Student: This site mixes exposed hydrophobic side chains with charged groups and loop backbone. How does a nanobody cover the greasy parts while satisfying the polar ones? The target is a PhoU domain-containing protein from Frankiaceae.

Target sequence: MDDLDAAIAAADADYRRTASAHSQTTDRLVSLLATRIARDVRRVGAFRDATEIGVDSDHQLDVVCTLTAVLADRDGDPAVEQLAAQIRADLLRIGDTGHFHADNRLLQLPRTTSTIRRRQAHAVRPVHAPDCRRD

Starting nanobody: QVQLQESGGGLVEAGGSLRLSCLGSGLFSSLKRNGWFRQAPGKEREFVASIFSRGGYTNYADSVKGRFTISRDNAKNTVYLQMSSLKPEDTAVYYCAGIPRTIFDVWGQGTQVTVSS

Co-folded model of the target and the binder:
Amino acid sequence: MDDLDAAIAAADADYRRTASAHSQTTDRLVSLLATRIARDVRRVGAFRDATEIGVDSDHQLDVVCTLTAVLADRDGDPAVEQLAAQIRADLLRIGDTGHFHADNRLLQLPRTTSTIRRRQAHAVRPVHAPDCRRD
Amino acid sequence: QVQLQESGGGLVEAGGSLRLSCLGSGLFSSLKRNGWFRQAPGKEREFVASIFSRGGYTNYADSVKGRFTISRDNAKNTVYLQMSSLKPEDTAVYYCAGIPRTIFDVWGQGTQVTVSS
């Protein structure tokens, strides 16, 4: 009777299940690659507290930062160029998954226990009160 | 040196939209990163959004992600915060800030945003 409708519904269910499984495996792969990248980034002493990296359109390391600080960028620090070469294969692999979009070019580096505690325990505090800038 | 001045604050109904502007003077182009922070009465100042001058990378606090958009117009020396789907908990003084070297060291005077329910 409506065997075609039932077949379409079954195929759509299978499609959604497969898409969900693919998304989950993609997320796991990206998370593991980001973990290896985080390890390599944080081995540079000045970048121990890094929580994010900026990745350019060629999937190369461009900036190393936290939520509220710029630790280094490629123009100002030769360590960034050296690190970019070291992690390039991992960044290219993340890029191949389609992970990098316009609003996803700050790659989040997986947290350590101390990184999680520091970020969650402290609201950003101003260095200086802005009210003393009145004319 | 760089000076930052916010504008565009005001009173808006919940669900409404508002665009904040931050005009930079002096060495505005030397800022590596611009940001918006906010402070509600009795609370600590909190991060809202930031944008890098290099590469245009953006970041948002979880509480505003999907509702706020930061942008930068280098020709006008201006940083914008487009706020939409505003909620009463967004009520705060909003500060524009900039990173000349490492941390946010340059601050505007703030602009009040009040979201009525």

Tutor: The structures and outcomes here are all model predictions, so experiments might show something different. Numbering is sequential along each chain, with no antibody scheme. Each step is compared with the parent sequence, the best design so far.

Student: What does I99L do in the binder's CDR3?

Tutor: It underperforms badly in silico. I99 rests against target A69 and V70, and with leucine no reliable binding mode is predicted. The side chains are isomers, so branching may matter here.

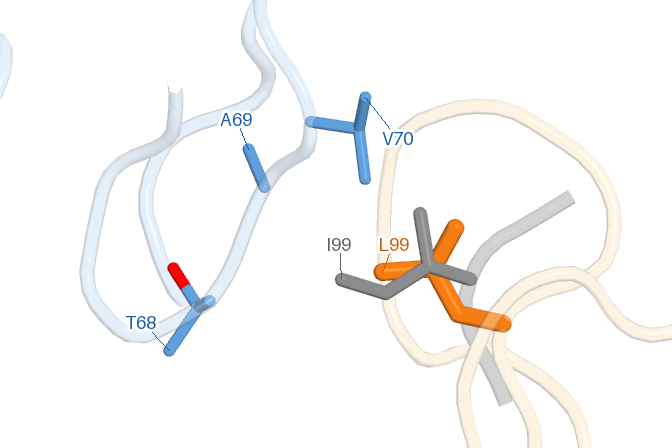
Binder I99L near target T68, A69 and V70, with the old side chain gray, the new one orange and target residues blue. Dashes in these pictures mark polar contacts in a single prediction; a bond that most other predictions lack is treated as absent in the text.

Student: And F52V, in CDR2?

Tutor: This also underperforms by a wide margin. The binder's F52 ring covers target V63, C65, V70 and L106, whereas the variant cannot be placed with confidence. In this parent sequence, valine may leave too much of that hydrophobic patch bare.

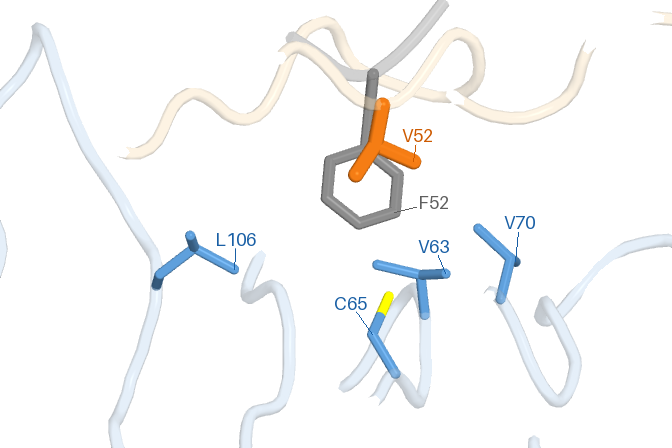
Binder F52V beside target V63, C65, V70 and L106.

Student: What about F52L?

Tutor: It heavily underperforms, again without a dependable pose. Leucine is larger than valine, but with these neighbors it apparently cannot replace the ring either.

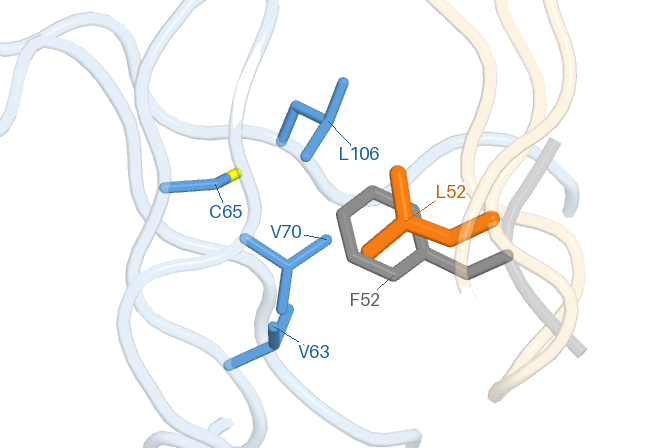
Binder F52L with target V63, C65, V70 and L106.

Student: How does D105T in CDR3 fare?

Tutor: It underperforms severely in silico. Binder D105 only grazes target R133, so its contacts do not explain why the variant's placement becomes uncertain.

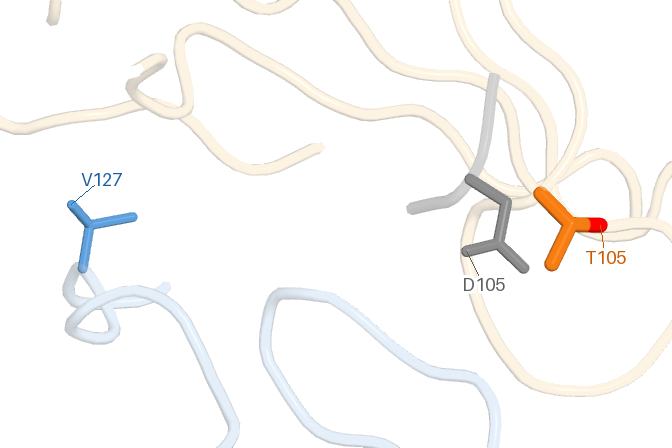
Binder D105T, shown with target V127.

Student: Suppose the binder takes R33K, R54P, R101I and I103R together?

Tutor: The combination greatly underperforms, with no convincing complex. In CDR1, R33 hydrogen-bonds to the backbone of target T66, L67 and A69, while R54 in CDR2 forms salt bridges with target D62 and D75. Binder R101 and I103 hardly reach the target. Lysine offers fewer hydrogen-bond donors and proline removes a charge, but no single substitution can be blamed.

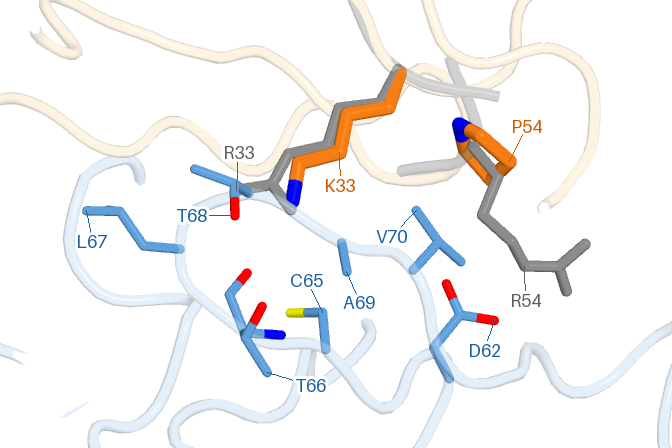
Binder R33K and R54P, laid onto the earlier pose, near target D62 and C65 through V70.

Student: What happens with N59I in CDR2?

Tutor: It outperforms the starting design in silico and becomes the parent sequence. N59 hydrogen-bonds to target E52 and touches target L106; isoleucine gives up the bond and lies against both. Elsewhere, binder T58 gains hydrogen bonds to target N104 and binder R33 meets target T68, while binder R45 loses target P126. Nonpolar contact seems worth more here than the hydrogen bond.

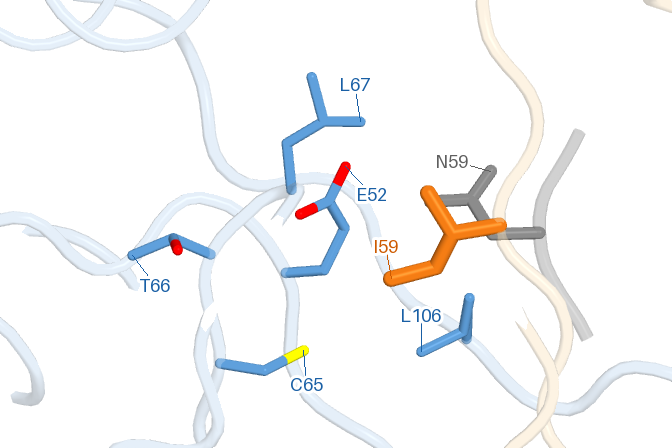
Binder N59I among target E52, L67 and L106.

Student: And K32R in CDR1?

Tutor: It performs about level with the parent sequence, so K32 stays. Both side chains form a salt bridge with target D73, and arginine's added contact with target V70 brings no evident benefit.

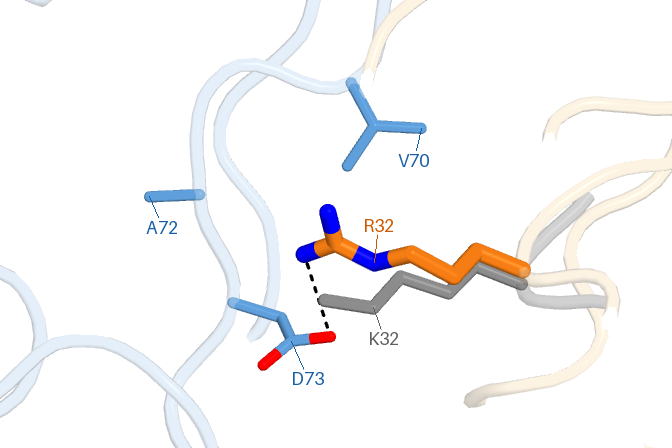
Binder K32R near target V70, A72 and D73.

Student: What comes of I59N with the CDR3 substitutions I99L, P100S and I103T?

Tutor: That set underperforms sharply and has no trustworthy pose. It replaces the isoleucines facing target E52 and L106 and target A69 and V70, while binder P100 and I103 make little or no contact. I99L alone is harmful in the starting design, but the effects cannot be separated here.

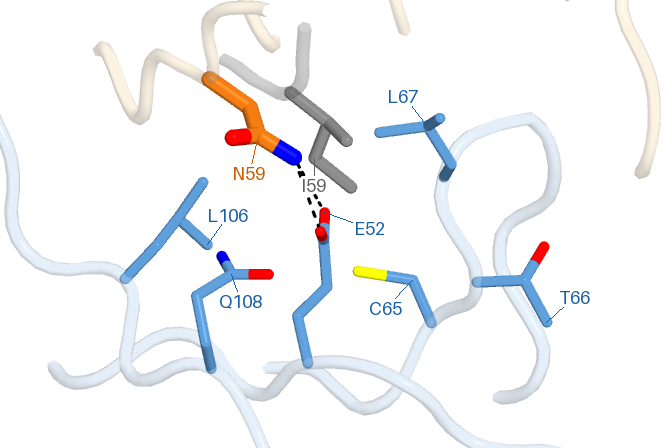
Binder I59N with target E52, L67, L106 and Q108.

Student: How about R54N on its own?

Tutor: It strongly underperforms in silico. Binder R54 lies along target D62, V63 and D73 and pairs with the charges of target D62 and D75; asparagine keeps no lasting contact. The binder shifts, its G56 hydrogen-bonding to the backbone of target R105 and its own D62 pairing with target R111, while its R33 leaves target V70. This acidic patch probably calls for a long, positive side chain, despite target R74 nearby.

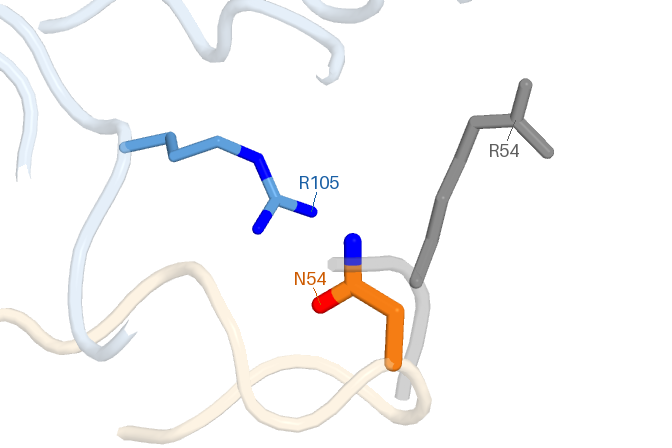
Binder R54N near target R105, with the old binder laid onto the new pose.

Student: What does F104R do in CDR3?

Tutor: The variant underperforms by a long way. F104 sits against target T68, and with arginine no clear docking emerges. A flexible, charged side chain is presumably a poor replacement for that flat, nonpolar face.

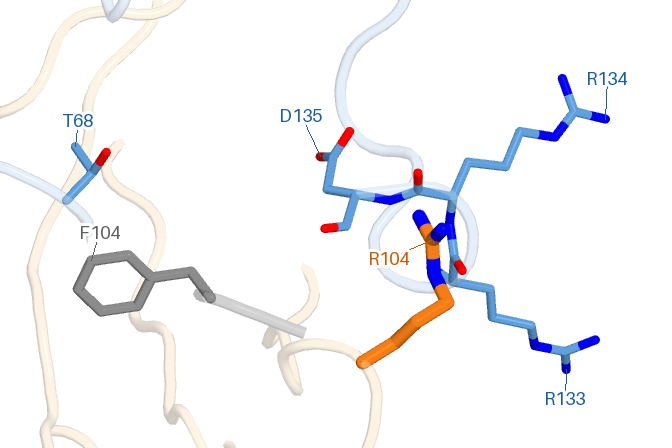
Binder F104R, laid onto the earlier pose, with target T68, R133, R134 and D135.

Student: And a step combining R33M, F52V, I59L and D105E in the binder?

Tutor: It outperforms the parent sequence in silico, and all four substitutions carry forward. M33 trades arginine's backbone hydrogen bonds for packing along target L67, T68, A69 and V70. L59 keeps target E52 and L106 and adds L67. V52 retains target V63 but loses C65 and V70, and binder position 105 has no persistent contact either way.

Binder S50 also gains a hydrogen bond to the backbone of target L67, and binder R54 settles against target D75. Meanwhile, binder K32 loses its salt bridge to target D73, and binder I99 and T102 lose their packing and backbone bond, respectively, with target V70. F52V is thus costly alone in the starting design yet tolerated here, perhaps because the packing now centers on target L67. No one substitution can take the credit.

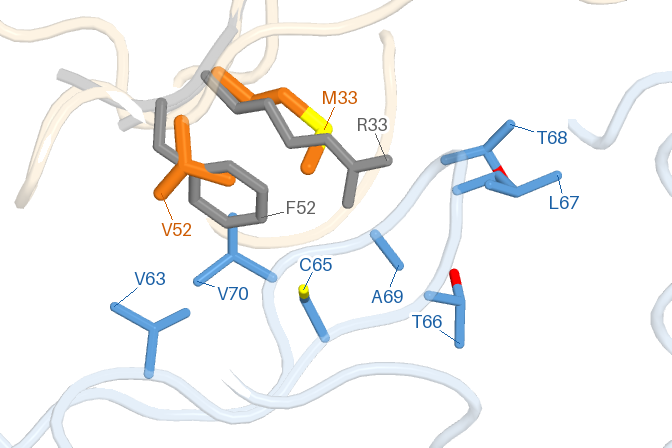
Binder R33M and F52V beside target V63 and C65 through V70.

Student: What about binder L59N, I99L, T102G and I103T?

Tutor: Together they greatly underperform the new parent sequence. N59 still meets target E52 and L67 but loses L106. The three CDR3 positions touch the target faintly or not at all, before and after. Lost nonpolar contact or a looser CDR3 could contribute.

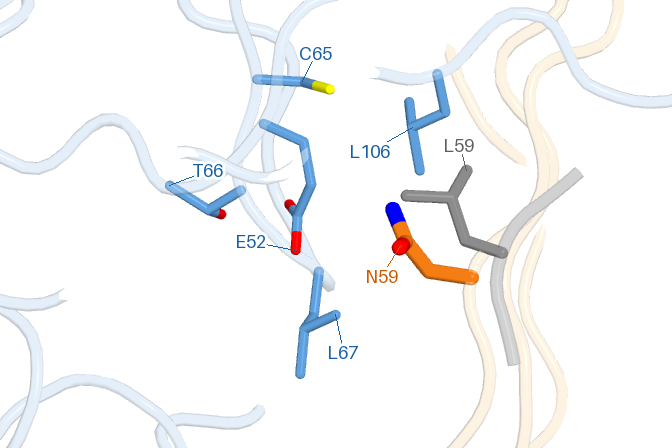
Binder L59N near target E52, L67 and L106.

Student: How do M33R, V52F, I99Q and E105D fare?

Tutor: They underperform drastically in silico, leaving the binder's placement unresolved. Three restore starting residues, removing methionine from target L67 through V70 and returning the ring near target V63. I99Q makes a marginal contact polar, so this is no clean test of the reversions.

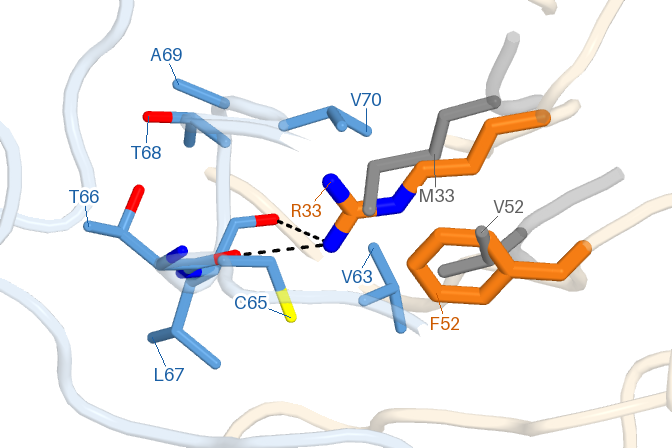
Binder M33R and V52F with target V63 and C65 through V70.

Student: And L59N alone?

Tutor: It underperforms by a large margin. Like leucine, binder N59 contacts target E52, L67 and L106, and it even adds a hydrogen bond to E52, though binder R54 loses its packing against target D75. The likely lesson agrees with N59I: stripping water from an amide beside two leucines costs more than that bond repays.

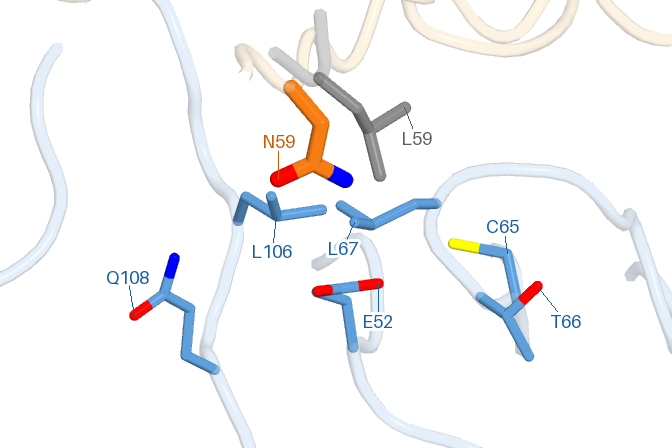
Binder L59N among target E52, L67, L106 and Q108.

Student: What follows from binder V52R, G55Y, Y57D and I99S?

Tutor: This variant underperforms severely in silico, with no credible pose. Binder Y57 spans target G54, V55, D62, V63, R105 and L106 and hydrogen-bonds to that D62. Aspartate would remove the ring and bring like charges together. V52R puts a charge by target V63, G55Y adds bulk near target D62, and I99S shrinks a peripheral side chain. Any of these may contribute.

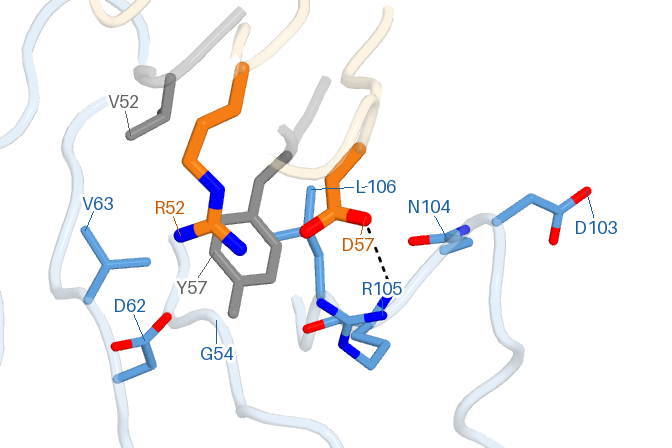
Binder Y57D and V52R near target G54, D62, V63, R105 and L106.

Student: Which design is best overall?

Tutor: The one carrying R33M, F52V, N59L and D105E relative to the start. It far outperforms the starting design in silico, and its interface is predicted with confidence.

Final sequence: QVQLQESGGGLVEAGGSLRLSCLGSGLFSSLKMNGWFRQAPGKEREFVASIVSRGGYTLYADSVKGRFTISRDNAKNTVYLQMSSLKPEDTAVYYCAGIPRTIFEVWGQGTQVTVSS

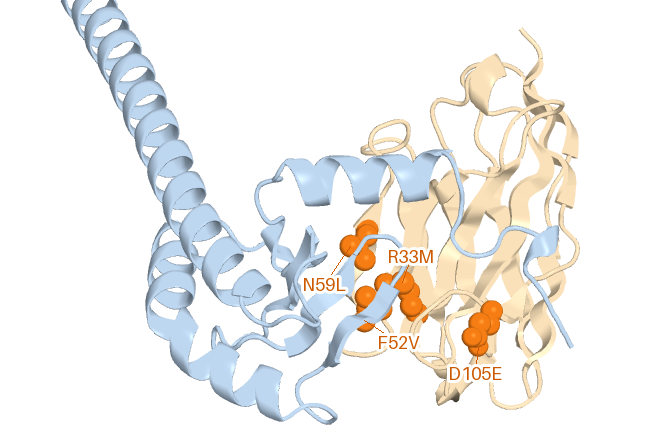
The whole final complex, with the target pale blue, the binder pale orange and side chains that differ from the start as orange spheres.

Student: So what does this target want from a binder?

Tutor: The predictions favor an aliphatic side chain at binder position 59, beside target L67 and L106, and arginine at 54 for target D62 and D75. They favor keeping binder F104 on target T68, which framework F37 and F47 also cover. Binder M33 along target L67 through V70, with V52 on target V63, is supported only as part of a combination.

Binder Y57 supplies broad aromatic contact, though it is never changed alone. Binder S50, T58 and D62 add untested polar links to the target's L67 backbone, N104 and R111, respectively.

In the binder, the predictions disfavor asparagine at 54 or 59 and arginine at 104. In the starting design they also disfavor shrinking F52 alone, I99L and D105T, so even conservative or peripheral substitutions deserve caution.